Interviewer: A lone histidine sits on a strand in this binding site on antibiotic biosynthesis monooxygenase, from Pseudomonadota. The target sequence is: MTRQFVVATITADPQHAAMVEAALLAAVPVVRTEEGCEQYDLHRDREAPHRFTMLERWRDERALDIHGKAPAFRKLASELEGRATLHVVLLEKLI

The starting design, a minibinder of 76 residues, is: VEVEVDFINRAASLTYISKDGEKLKAVAKVSPKTGELTTRLYDENGKEVTKKPMDTMIPVQRLIFMMLQEILLARQ

Structure prediction before any mutation:
């Protein structure tokens, strides 16, 4: 079982930034209830108000896989349609 | 592993180290005209590779790439 560390960056078209922020904010409490979610923290970029960063930690690969197929993420993805891009990096923790 | 999902243009990519140790980028796109999903594979210099993306992936990478395709197709 290996903890999964994730950095997700959501870049909204500027005209949709408020709607994307609202969708991300709504997702956070729901995702935090998912089995194996240890961290799911939403941030706004201080220099780009239309860019957001989610810092995530998941108990194992299965928890992350289930999250990617879960209703909360599917709802978020549908709300981002036409409005944003998502960039995700899976990290290995060195220390 | 690095993932990009473009919800505006209905495209997604996975950048990964193949089972042969090469850094590759698999790209999936949905045509706005036909709704057809296509996949393409690129090396780290951006040159298209004729292999099928799934044939270069280890199991976890295949799961991620299948999930990306499902995300793009959900609005058929």
């Amino acid at each position: 079982m290996t903890r999964q560390f994730v950095v997700a960056t959501i870049t909204a078209d500027p005209q949709h930034a408020a709607m994307v922020e609202a969708a991300l904010l709504a997702a956070v409490p729901v995702v935090r209830t998912e089995e194996g979610c240890e961290q799911y923290d939403l941030h706004r970029d201080r220099e780009a108000p239309h860019r957001f960063t989610m810092l995530e930690r998941w108990r194992d690969e299965r928890a992350l896989d289930i999250h990617g197929k879960a209703p909360a993420f599917r709802k978020l993805a549908s709300e981002l349609e036409g409005r944003a891009t998502l960039h995700v990096v899976l990290l290995e923790k060195l220390i | 592993v690095e993932v990009e999902v473009d919800f505006i243009n209905r495209a997604a990519s996975l950048t990964y180290i193949s089972k042969d140790g090469e850094k590759l980028k698999a790209v999936a796109k949905v045509s706005p005209k036909t709704g057809e999903l296509t996949t393409r594979l690129y090396d780290e210099n951006g040159k298209e590779v004729t292999k099928k993306p799934m044939d270069t992936m280890i199991p976890v990478q295949r799961l991620i790439f299948m999930m990306l395709q499902e995300i793009l197709l959900a609005r058929q």

Designer: Every structure we discuss, and every gain, loss or lack of change, is computed rather than measured.

Interviewer: Should I expect V to I at position 5 of the binder, with Q to H at position 76, to boost binding?

Designer: V5 hydrogen-bonds backbone to backbone with target L86 and rests against it, while Q76 has no lasting contact. Yes, a boost is predicted, and this variant becomes the baseline. I5 keeps both interactions, and H76 grazes target S78. Isoleucine may cover L86 better, but neither substitution is tested alone.

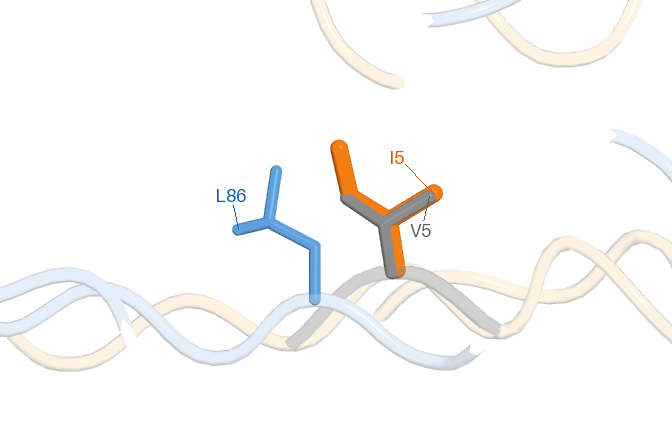
V to I at position 5 beside target L86, with the old side chain gray, the new one orange and target residues blue. Throughout, dashed lines are the polar contacts of just the one model drawn; the text counts only contacts that most of the models share.

Interviewer: Would you expect V to R at position 60 to help engagement?

Designer: V60, on the binder's helix, makes no steady target contact. Yes, it is predicted to help greatly, and it joins the baseline. R60 lies against target E61 and forms salt bridges with E61 and D65, so its length and positive charge probably suit this acidic patch.

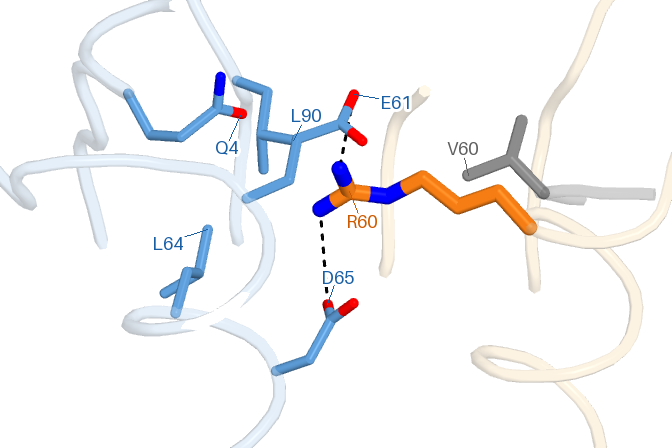
V to R at position 60, with target Q4, E61, L64, D65 and L90.

Interviewer: Give me a call on F to S at position 7: keep, cut, or indifferent?

Designer: F7, in a loop, nestles among target A77, L80, E81, A84 and L86, and its backbone bonds to G82 and A84. Cut; predicted binding worsens sharply. No reliable bound arrangement emerges, probably because serine leaves a largely hydrophobic pocket empty.

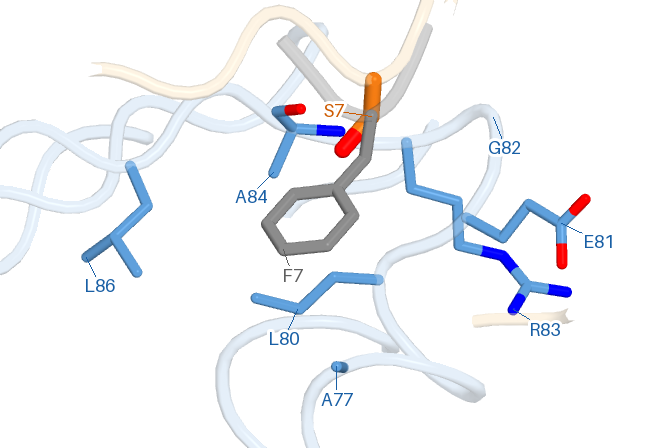
F to S at position 7, overlaid on the baseline pose, near target A77, L80, A84 and L86.

Interviewer: Should I expect a boost from R to F at position 60?

Designer: R60 pairs with target E61 and D65. No, expect a steep decline. F60 touches target E61 and L90, and binder V1 gains contact with L90, but both salt bridges vanish, as does one between binder E70 and target R74. Nonpolar contact apparently cannot replace the charge pairing.

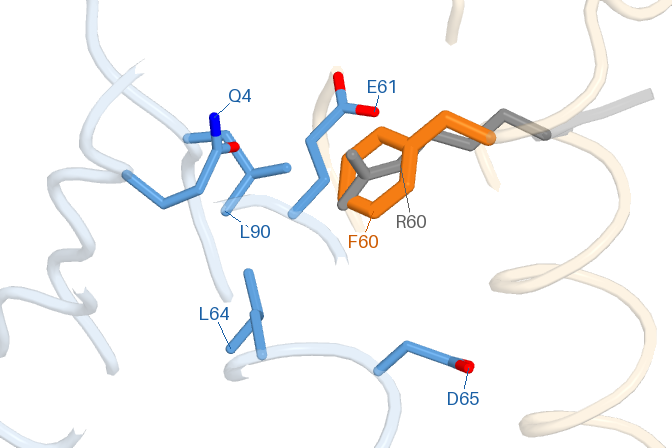
R to F at position 60, with target E61, D65 and L90.

Interviewer: Would E to I at position 2, with R to M at position 60, help engagement?

Designer: E2, on the binder's first strand, touches and hydrogen-bonds to target H87, while R60 holds the acidic pair. No, the prediction is a major hindrance. I2 and M60 still touch H87 and E61, and binder E4 now meets H87, but the hydrogen bond and salt bridges go, including E70's. Methionine's lack of charge is a likely cause.

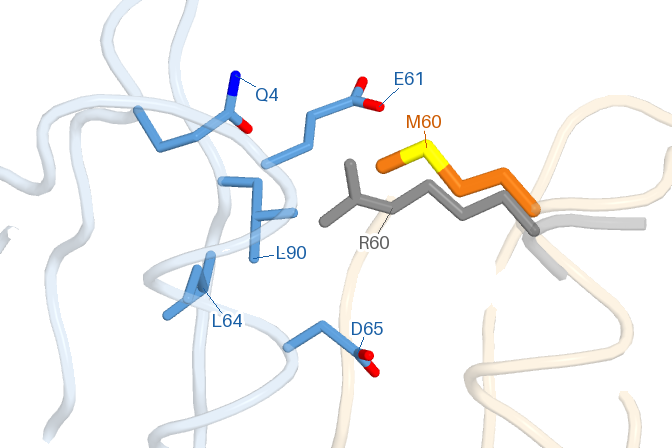
R to M at position 60, with target E61 and D65.

Interviewer: Your call on E to Q at position 70, with H to N at position 76?

Designer: On the helix, E70 forms its salt bridge with target R74, and in this baseline H76 rests on target S78. Cut; modelled binding worsens. Q70 finds no steady partner, and N76 only brushes target S78 and E81. The missing bridge may be responsible, though the substitutions come together.

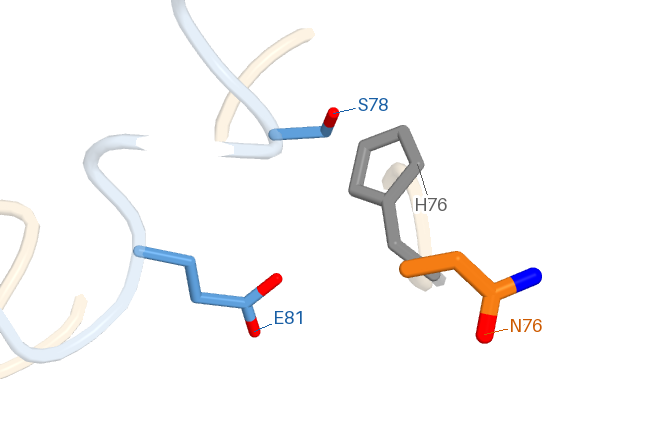
H to N at position 76, with target S78 and E81.

Interviewer: Should I expect a boost from V to I at position 3, I to L at position 5 and F to K at position 7?

Designer: V3 and I5 pair with the backbone of target V88 and L86, and F7 fills the pocket. No, expect a large decline. The binder cannot be placed with confidence. I suspect lysine's charge in that greasy pocket, although the strand substitutions could contribute.

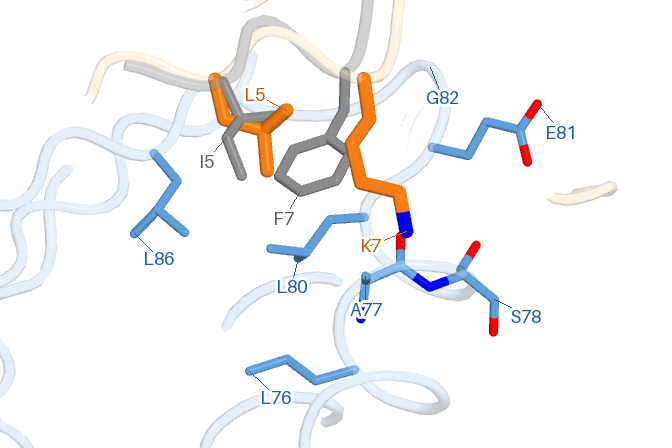
F to K at position 7 and I to L at position 5, overlaid on the baseline pose, near target A77, L80, E81 and L86.

Interviewer: Would I to T at position 5 help the binder engage?

Designer: I5 both bonds to and leans on target L86. No, it is expected to hinder engagement badly. T5 keeps the backbone bond but loses the packing, and binder E70's bridge disappears too. Smaller, polar threonine seems a poor neighbour for leucine.

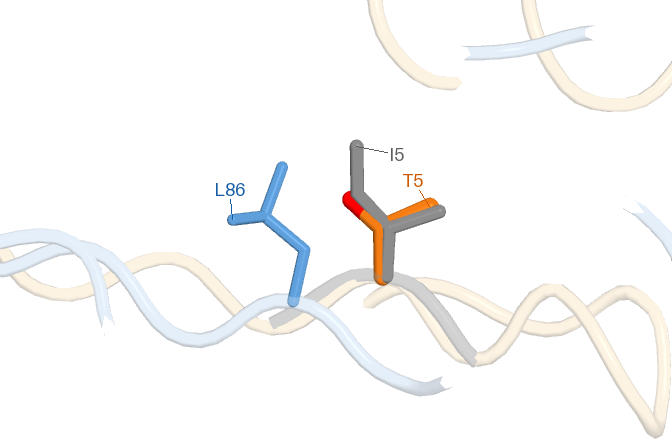
I to T at position 5, beside target L86.

Interviewer: Keep, cut, or indifferent on F to N at position 7?

Designer: F7's ring sits among target A77, L80 and L86. Cut; computed binding is far worse. As with serine and lysine, there is no trustworthy placement, which suggests this pocket needs hydrophobic bulk.

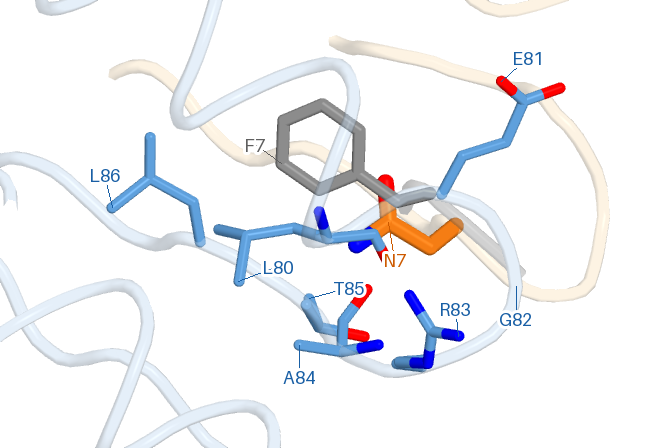
F to N at position 7, overlaid on the baseline pose, near target L80, A84 and L86.

Interviewer: Should D to S at position 20, R to Q at position 60 and M to I at position 67 boost binding?

Designer: Loop residue D20 has no regular target partner, R60 bridges to target E61 and D65, and M67 lies over target G68. No, expect a heavy loss. S20 stays uninvolved, I67 touches target G68 and K69, and Q60 hydrogen-bonds to E61. That neutral bond probably falls short of the salt bridges.

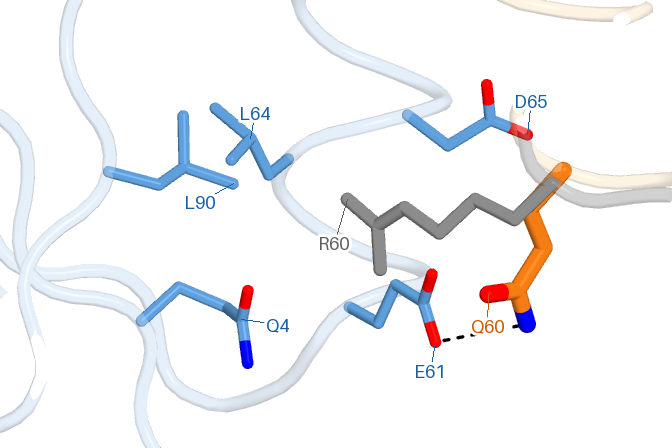
R to Q at position 60, with target E61 and D65.

Interviewer: Would E to D at position 4, L to M at position 63 and H to N at position 76 help engagement?

Designer: The old residues touch target T85, D65 and S78, respectively. No, predicted engagement is about the same, so the baseline stays. D4 hydrogen-bonds to target H87, M63 adds contact with target K69, N76 hydrogen-bonds to target E81, and V1 settles against target L90. These added contacts don't explain the flat result.

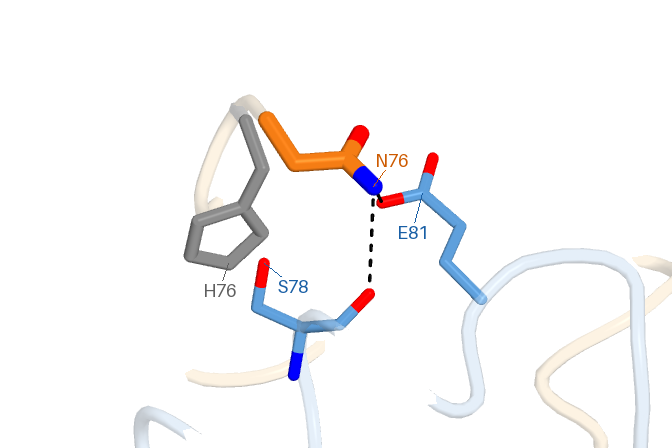
H to N at position 76, with target S78 and E81.

Interviewer: What is your call on E to Y at position 70?

Designer: E70 pairs with target R74. Cut; predicted binding falls a long way. Y70 scarcely meets R74. Together with the glutamine variant, this suggests negative charge is useful here.

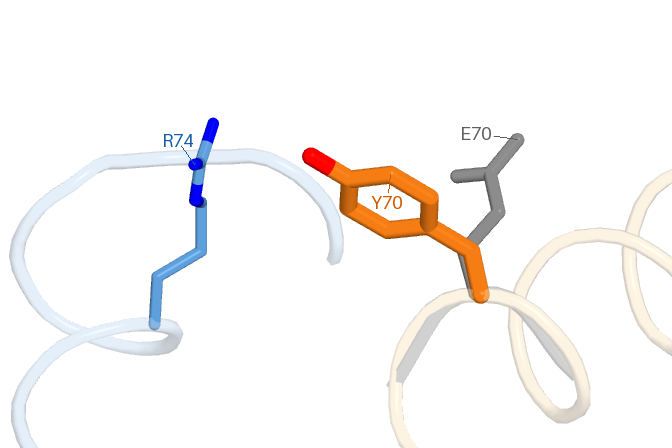
E to Y at position 70, beside target R74.

Interviewer: Should I expect V to M at position 1, with R to Q at position 60, to boost binding?

Designer: V1 bonds to the backbone of target L90, and R60 engages the acidic patch. No, expect a decline. M1 keeps its backbone bond, while Q60 again trades salt bridges for a hydrogen bond to target E61, the likely cost. The contacts leave unclear why this loss is milder than the earlier one with Q60.

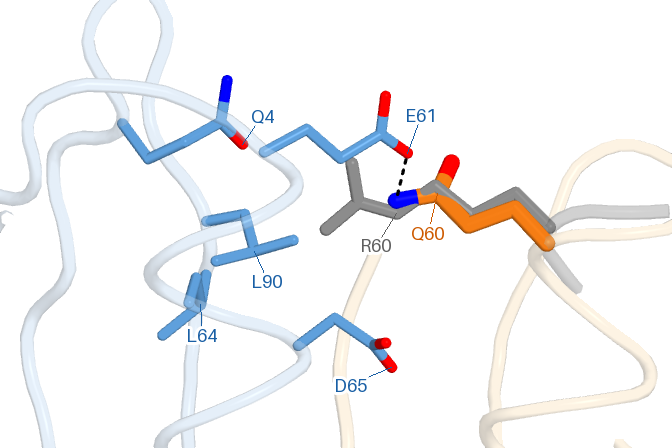
R to Q at position 60, with target E61, D65 and L90.

Interviewer: Would E to I at position 2, E to D at position 4 and L to R at position 63 help engagement?

Designer: E2 hydrogen-bonds to target H87, E4 touches target T85, and L63 lies against target D65. Yes, they are predicted to help, and all three enter the baseline. I2 skims target H87, V88 and V89, D4 takes over the H87 hydrogen bond, and R63 forms salt bridges with E61 and D65. A second positive charge there is a plausible reason, but no variant isolates it.

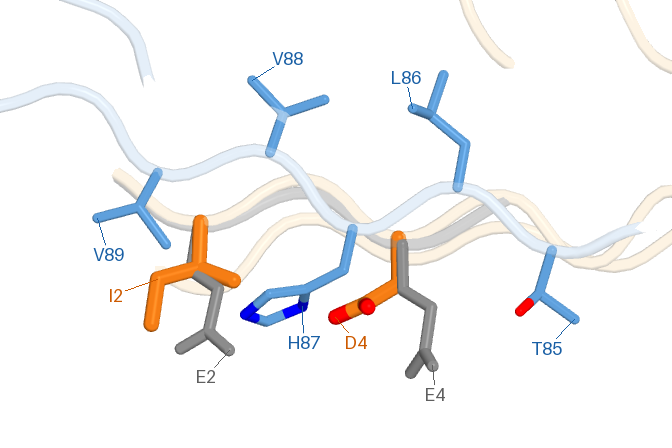
E to I at position 2 and E to D at position 4, along target T85 to V89.

Interviewer: Give me a call on V to A at position 1, I to F at position 71 and R to H at position 75.

Designer: V1 bonds to target L90, I71 lightly touches target F73 and A77, and R75 rests on target E81. Cut; modelled binding worsens. A1 keeps the backbone bond, F71 presses closer to F73 and A77, and H75 shifts to target S78. The contacts reveal no clear cause.

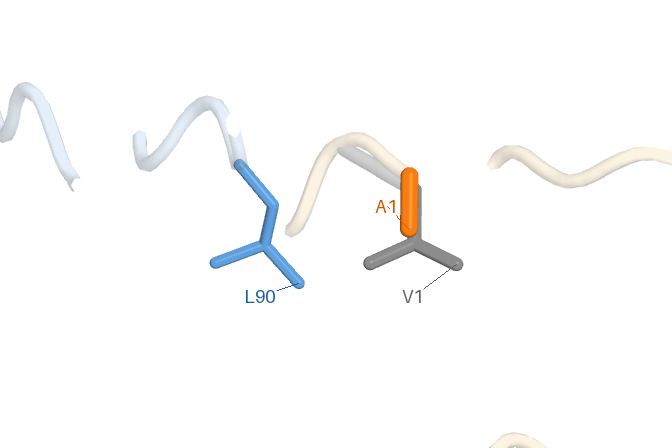
V to A at position 1, beside target L90.

Interviewer: Should I expect R to N at position 75 to boost binding?

Designer: R75, in the binder's tail, contacts target E81. No, expect essentially no change, so the baseline keeps arginine. N75 also touches E81, suggesting that charge matters little here.

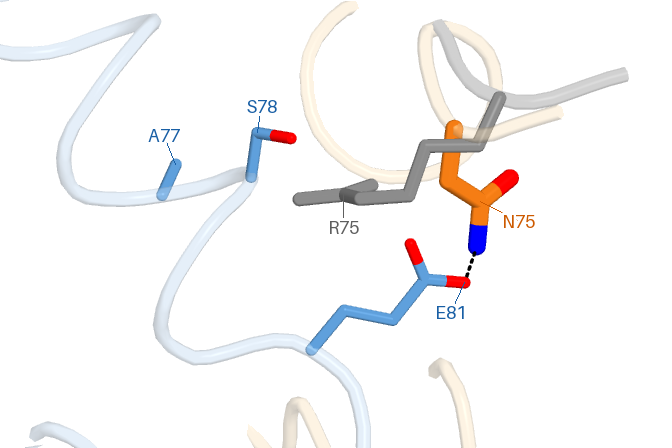
R to N at position 75, with target A77, S78 and E81.

Interviewer: Which design ranks best overall?

Designer: The one carrying I2, D4, I5, R60, R63 and H76. It has a confidently modelled interface and is predicted to bind far better than the start. Its sequence is: VIVDIDFINRAASLTYISKDGEKLKAVAKVSPKTGELTTRLYDENGKEVTKKPMDTMIPRQRRIFMMLQEILLARH

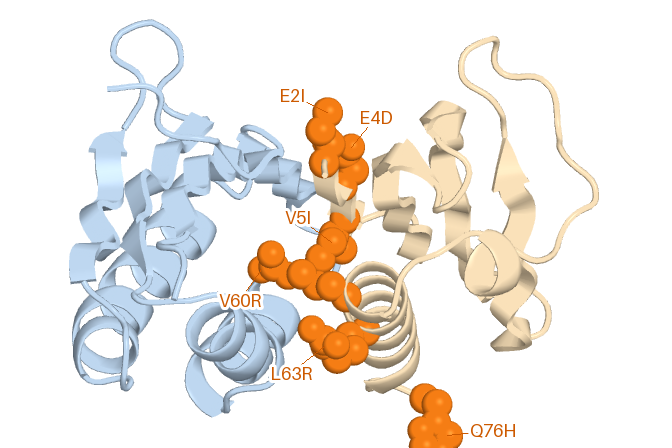
The whole final complex, with the target pale blue, the binder pale orange and side chains that differ from the start as orange spheres.

Interviewer: So what does this target want from a binder?

Designer: The predictions favor backbone pairing from binder positions 1, 3 and 5 to target L90, V88 and L86, with a hydrophobic side chain at 5 and a hydrogen-bond partner for target H87, such as D4. They favor phenylalanine at 7 for the pocket, and arginine at 60, probably also at 63, facing target E61 and D65. Glutamate at 70 seems worth keeping, although its bridge to target R74 is not among the best design's steady contacts. They argue against polar residues at 5 or 7 and uncharged replacements at 60 or 70.